User: A bulky tryptophan sits on a helix at this binding site, near a strand and other helices. The target is a putative 3-ketoacyl-acyl carrier protein reductase from leotiomyceta, possibly just one domain.

Target: MTDNNIKGRLALITGASGGIGAACARDLAIRGLHLALTYWKNKNALLDVVSKIRALTPETSKLRISIHQVDLSQVDQITRLFDEIRDHHHKHIDILVSNAGYGKRIVNIWYETTRDKIIR

Starting minibinder: DERRLSAFMVIPLSDPDDEALLDLVMEVAEDVFEEFKESNPDAEDVDMEFEFEGNVLTVRIVAADADEAE

This is the structural model for those sequences.
Amino acid sequence: MTDNNIKGRLALITGASGGIGAACARDLAIRGLHLALTYWKNKNALLDVVSKIRALTPETSKLRISIHQVDLSQVDQITRLFDEIRDHHHKHIDILVSNAGYGKRIVNIWYETTRDKIIR
Amino acid sequence: DERRLSAFMVIPLSDPDDEALLDLVMEVAEDVFEEFKESNPDAEDVDMEFEFEGNVLTVRIVAADADEAE
């Protein structure tokens, strides 16, 4: 199977239990991306999003989907989030959907914590 | 901004020169906007505003310009 640049890539979606975050998650899943999804307080809403995604198509039922609790206001929790994603997926993040604010903070921390790996 | 109903960012992280990722960013924004309208039928006269800042796409869903009531 040839890599068509999209399928098999990894998306991080913050605020994924909300309406827009869930829509992003579904759309990216249909396109064949693996997902790392975050929530802060409502885990059950995010679990429902995951269940619905897995029910969309045979392909989405096979996706690797990880769930992460993170307070995006806390820098050390964002660095821990990236560690959890790497440990679960063994891939770097290809695309970020920032739906709960803090988008610039997440990007800055990503650059700070992954630049040595990317450069190397 | 009182006009903004929602906002999100879509950023290609792994390769900023990857045209397929950049195309995906725009397609996701358009699909999500359509779903937002379907899920929010009371949000008549909404627009999508987007801005690239380098390879970061910022998407804002806003109330349309209906003579801003400020």

How does the binder sit?

Reply: Its first strand pairs with target residues D94 to S98, while its helix lies across target I6, I20 and L28. Every structure here is computed, and each verdict on binding comes from prediction rather than measurement. Substitutions are always in the binder, and each variant is compared with the parent, the best design so far.

User: Take L13F with E35G. L13 packs against target I93, L96 and W110, and E35 touches A23 and pairs with R26. Does this variant hold the target more tightly?

Reply: Seemingly not; its predicted grip loosens. F13 keeps leucine's partners, but G35 loses both of its own. The missing salt bridge and glycine's poor helix propensity are plausible causes.

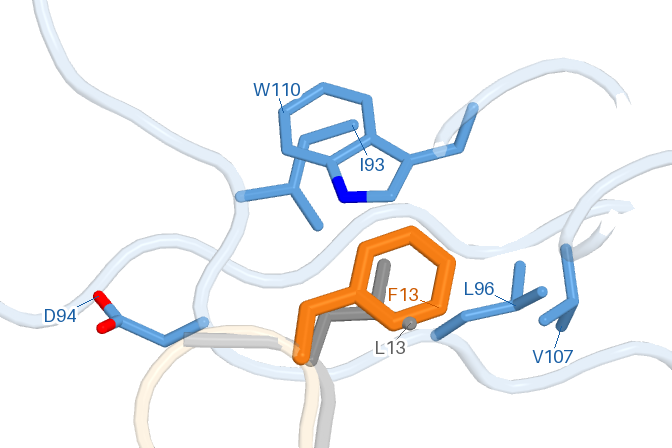
L13F by target I93, L96 and W110, with the old side chain gray, the new orange and the target blue. Each close-up shows one of several predicted models, with close polar atoms joined by dashes; the text counts only contacts that most of the models share.

User: V10 rests on target V97, while I11 pairs with L96 and touches V107. Do V10E and I11V bring stronger binding?

Reply: No, predicted binding weakens. E10 moves to target G103, V11 to I95, and backbone hydrogen bonds to L96 and S98 vanish. Disrupted strand pairing probably explains it.

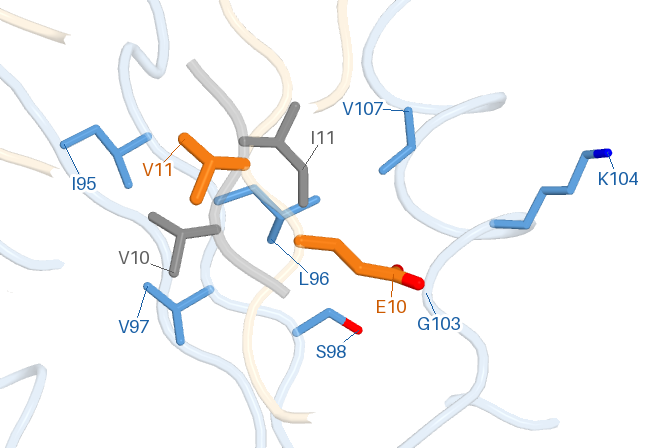
V10E and I11V by target I95, L96, V97 and G103.

User: A20 touches target I6, and D31 sits between target R31 and the like-charged D27. Which way does affinity move with A20E and D31N?

Reply: Nowhere much, by prediction. E20 hydrogen-bonds to target N5 but nears acidic D3, while N31 trades its salt bridge for a hydrogen bond to D27. Gains and losses may cancel.

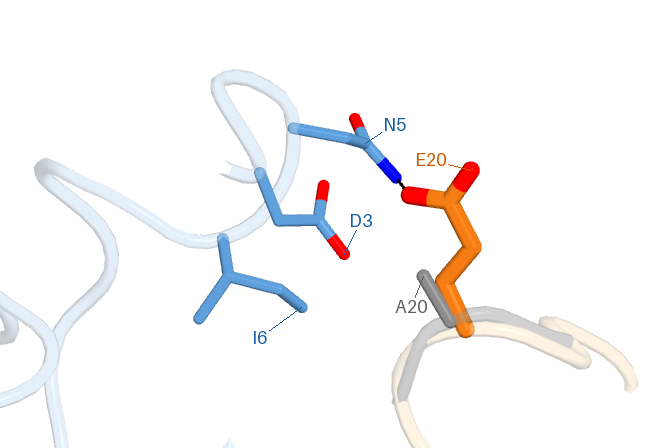
A20E by target D3, N5 and I6.

User: M9 bonds to target S98 through its backbone, and E35 meets A23 and R26. Do M9T and E35D tighten the hold?

Reply: Seemingly not; the modelled grip stays similar. Both keep their contacts, as suits a backbone bond and a conserved negative charge.

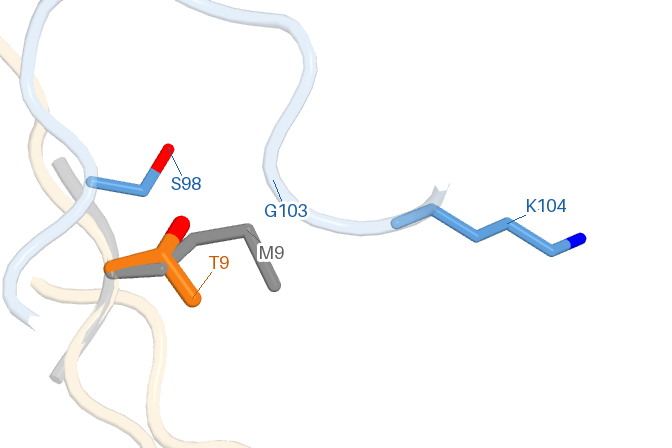
M9T by target S98 and G103.

User: I11 lies against target L96 and V107, and A20 against I6. Do I11L and A20V strengthen binding?

Reply: No; predicted binding matches the parent's. These hydrophobic replacements reach the same partners and apparently add little.

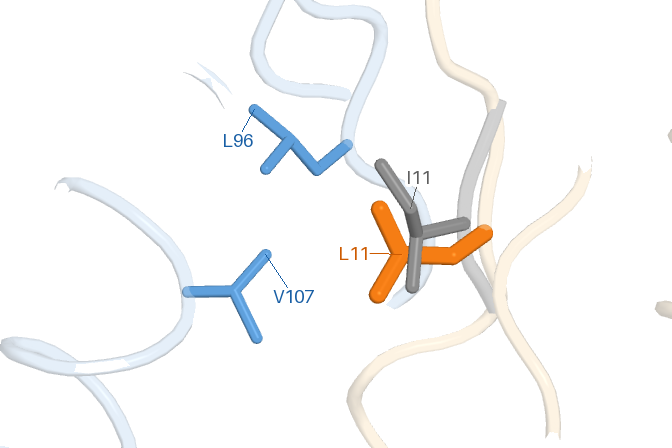
I11L by target L96 and V107.

User: Where does affinity go with D18A and A20G? D18 forms a salt bridge with target R9, and A20 touches I6.

Reply: It is predicted to stay put. The bridge disappears, G20 only grazes I6, and the pose shifts, with binder F8 taking over the bond to target S98 from M9. That rearrangement may offset the losses.

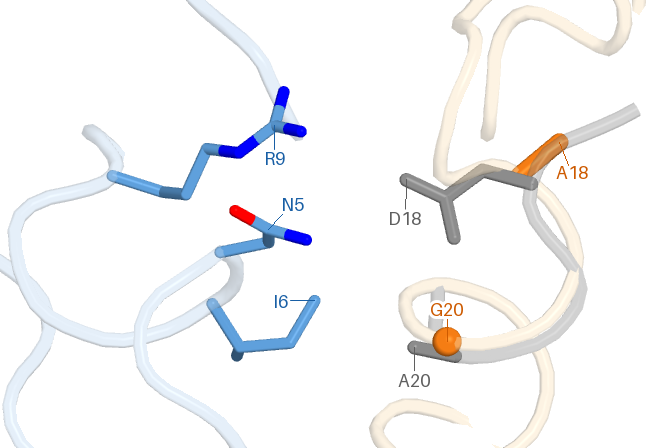
D18A and A20G by target I6 and R9.

User: P12 just brushes target D94 and I95, and E38 has no lasting contact. Does the P12I, E38A variant grip more tightly?

Reply: Seemingly yes, by prediction, and it becomes the parent. The strand slips by one residue: I12 takes over the backbone bond to target L96 and packs against L96, V107 and W110. Binder V10 now pairs with target S98, and M9 reaches C24. Isoleucine offers the backbone NH that proline lacks, which probably helps, although E38A is not tested separately.

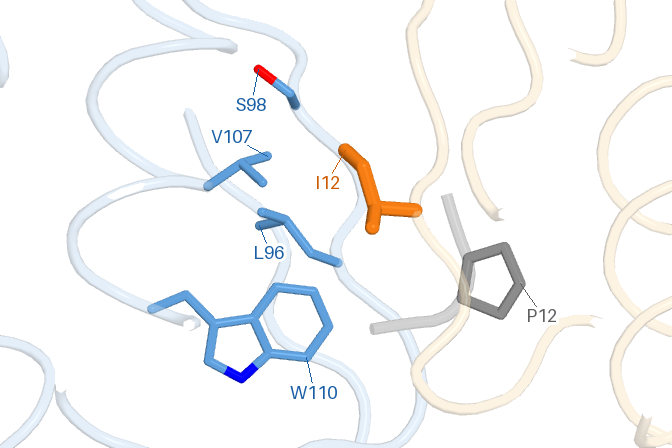
P12I by target L96, V107 and W110, with the old binder laid onto the new pose.

User: With I12 in that patch and L13 only skimming target D94, do I12M and L13K improve binding?

Reply: No, computed binding weakens. K13 reaches target W110 and T114, but M12 leaves the patch and the bonds to L96 and S98 go. The strand seems to lose its new alignment.

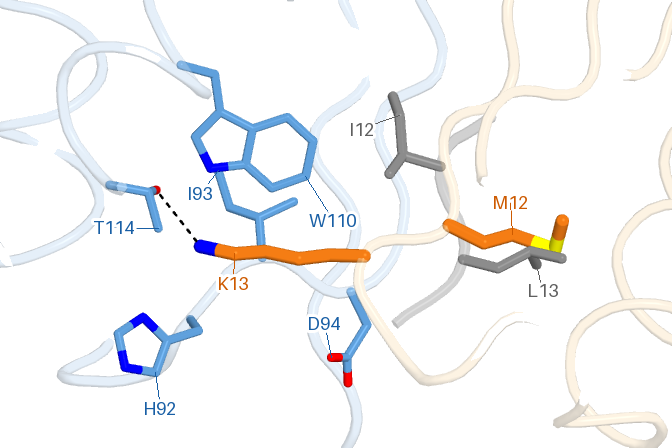
I12M and L13K by target D94, W110 and T114, with the old binder laid onto the new pose.

User: F8 leans on target I20, and A20 on I6. How does affinity respond to F8Q and A20D?

Reply: It rises in the prediction, and both carry forward. D20 hydrogen-bonds to target N5 while retaining I6. Q8 makes little contact, but binder A7 now meets target I20. The shorter acid may fit better than glutamate did, though neither substitution is isolated.

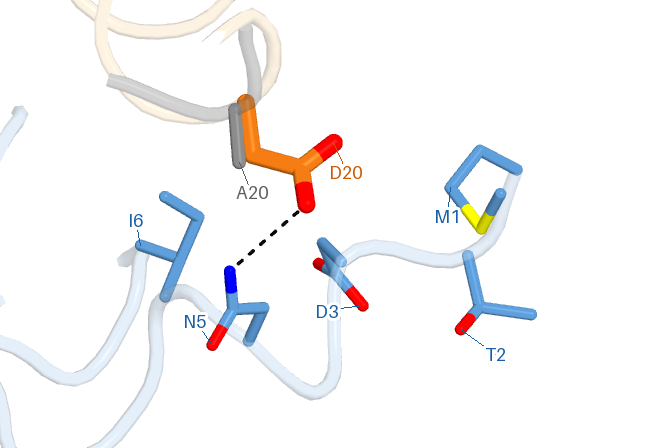
A20D by target N5 and I6.

User: Now V10E, E35D and V56T. V10 pairs with target S98, E35 with R26, and V56 has no steady partner. Is the hold tighter?

Reply: The model says yes, making this the parent. E10 keeps the backbone bond, D35 keeps the bridge and adds target A23, and T56 stays off the interface. These small differences hardly explain the gain. Position 10 no longer faces target V97, which may be why glutamate is now tolerated.

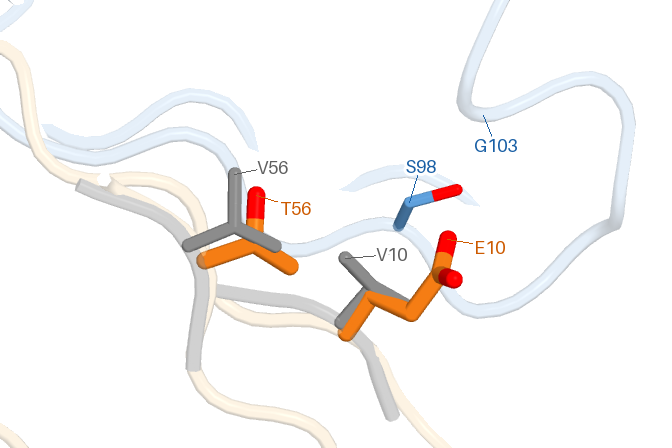
V10E and V56T, with target S98 and G103.

User: M9 contacts target I20, C24 and N99; L24 contacts I6, L28, L33 and I95; E27 pairs with R31. Do M9T, L24I and E27G strengthen binding?

Reply: No, predicted binding weakens. T9 gains hydrogen bonds but loses target C24, I24 loses L28 and L33, and G27 keeps only a backbone bond to R31. Thinner packing and the lost bridge could both contribute.

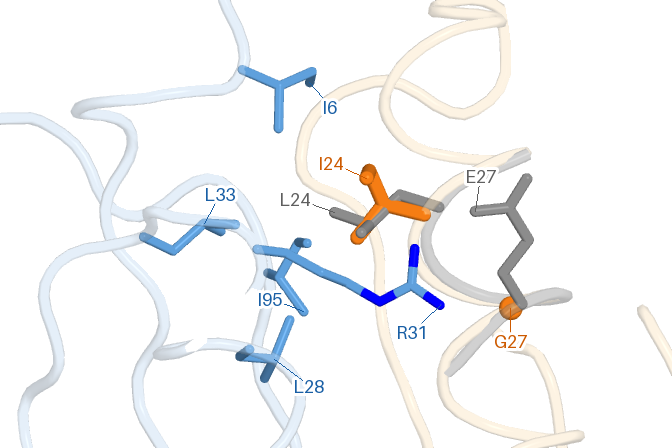
L24I and E27G by target I6, L28, R31, L33 and I95.

User: A7 packs on target I20, while Q8 grazes I20 and N99. Which direction does affinity take with A7E and Q8K?

Reply: Downward, as modelled. Both keep the same contacts, so the cause is unclear, though charges may sit poorly beside hydrophobic I20.

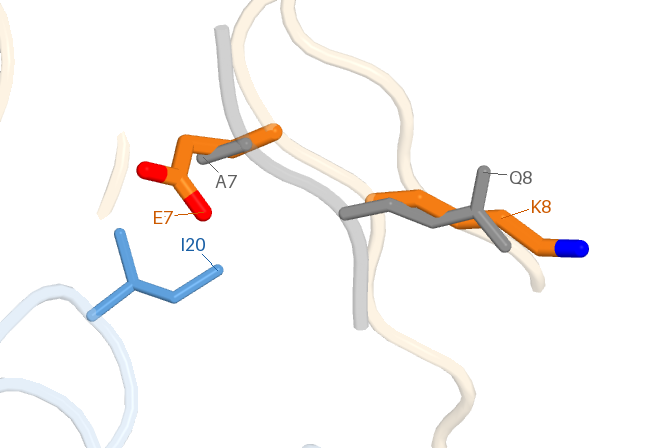
A7E and Q8K by target I20.

User: What about M9T with V25T? M9 touches target I20, C24 and N99, and V25 touches I95. Is the grip firmer?

Reply: Seemingly not; the computed grip slackens. T9 bonds to the backbone of target S98 but gives up C24 and N99, and T25 leaves I95. Lost packing probably costs more than the bond repays. M9T was tolerated before the strand shifted, when M9 lacked this packing.

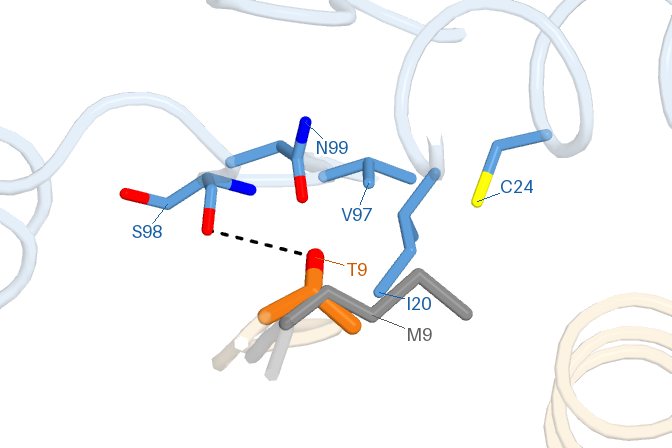
M9T by target I20, C24, S98 and N99.

User: I12 packs against target L96, V107 and W110, and S14 against D94 and W110. Do I12V and S14A bring stronger binding?

Reply: No; it is predicted to match the parent's. Both keep their backbone bonds and touch W110, so the serine hydroxyl and some packing on L96 appear dispensable.

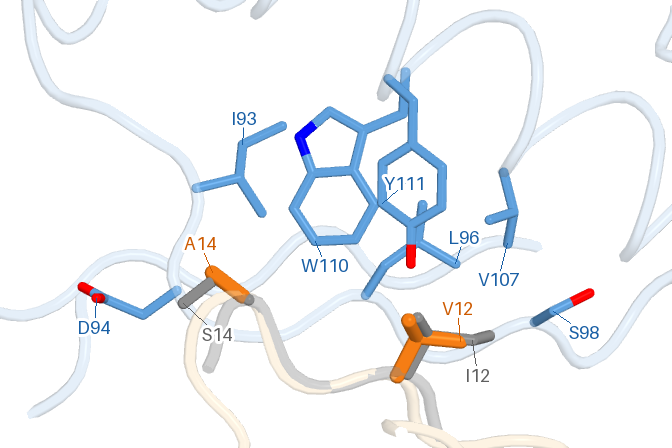
I12V and S14A by target D94, L96, V107 and W110.

User: M9Y and I12Y put rings where M9 meets target I20, C24 and N99 and where I12 meets L96, V107 and W110. Where does affinity move?

Reply: Hardly anywhere, by prediction. Y9 retains only I20, while Y12 stays paired with L96 and trades W110 for S98 and G103. There seems to be room for rings, but no net benefit.

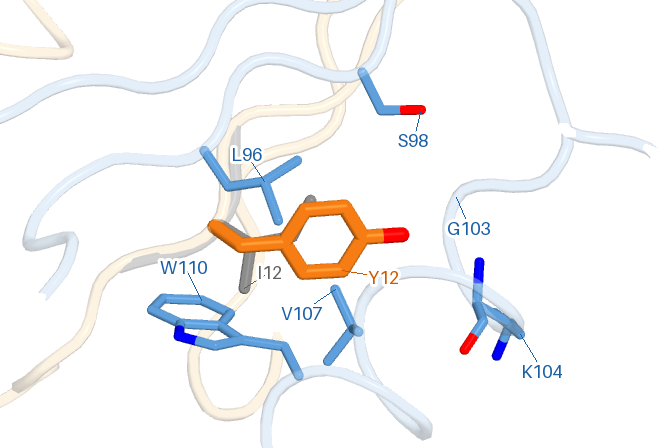
I12Y by target L96, S98, G103 and V107.

User: D18 pairs with target R9, and I61 only brushes I20. Do D18E and I61D give a tighter hold?

Reply: Seemingly not; the predicted grip loosens sharply. E18 keeps the bridge, D61 has no steady contact, and binder D35 loses target A23. The contacts explain little of so large a drop; a charge at 61 may disturb the binder's own hydrophobic core.

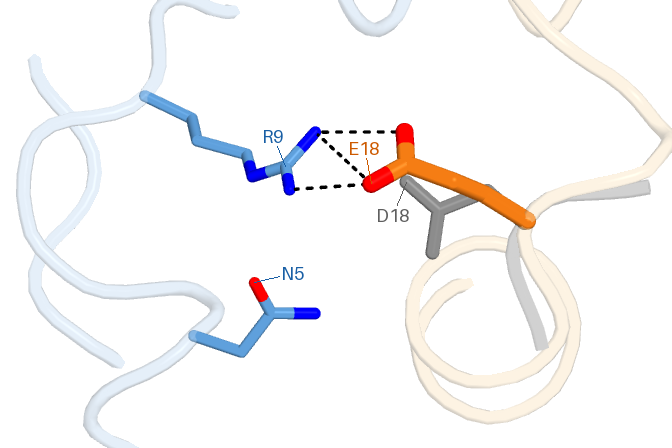
D18E by target N5 and R9.

User: Which design comes out best, and what does this target want?

Reply: The best carries F8Q, V10E, P12I, A20D, E35D, E38A and V56T. It is predicted to bind far better than the start, with a confidently modelled interface.

Its sequence: DERRLSAQMEIILSDPDDEDLLDLVMEVAEDVFEDFKASNPDAEDVDMEFEFEGNTLTVRIVAADADEAE

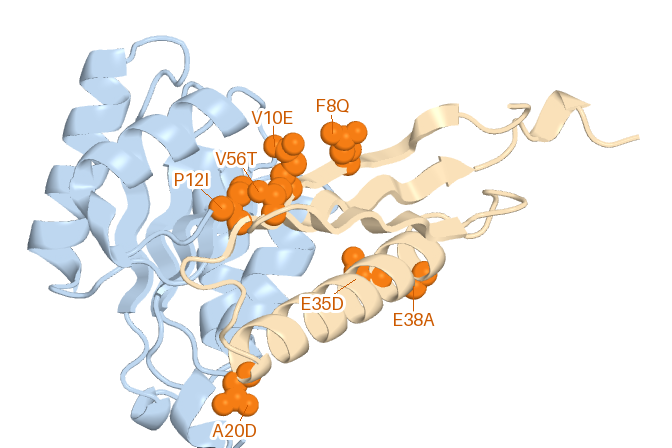
The final complex, target pale blue and binder pale orange, with side chains changed from the start as orange spheres.

The predictions favor a strand whose positions 10, 12 and 14 pair with target S98, L96 and D94. Binder position 12 suits isoleucine or valine against target V107 and W110, with tyrosine tolerated. Hydrophobic binder residues M9, L24, V25 and V32 cover target I20, C24, L28 and I95. Around them, binder D20 meets target N5, and acids at 27, 31 and 35 face target R31 and R26. The bridge from binder D18 to target R9 seems less essential.

Since the substitutions come in groups, the cautions are inferences: avoid proline at 12, anything that breaks strand pairing, glycine in place of the helix's salt bridges, threonine at the packed positions 9 and 25, and charge at 7 or 61.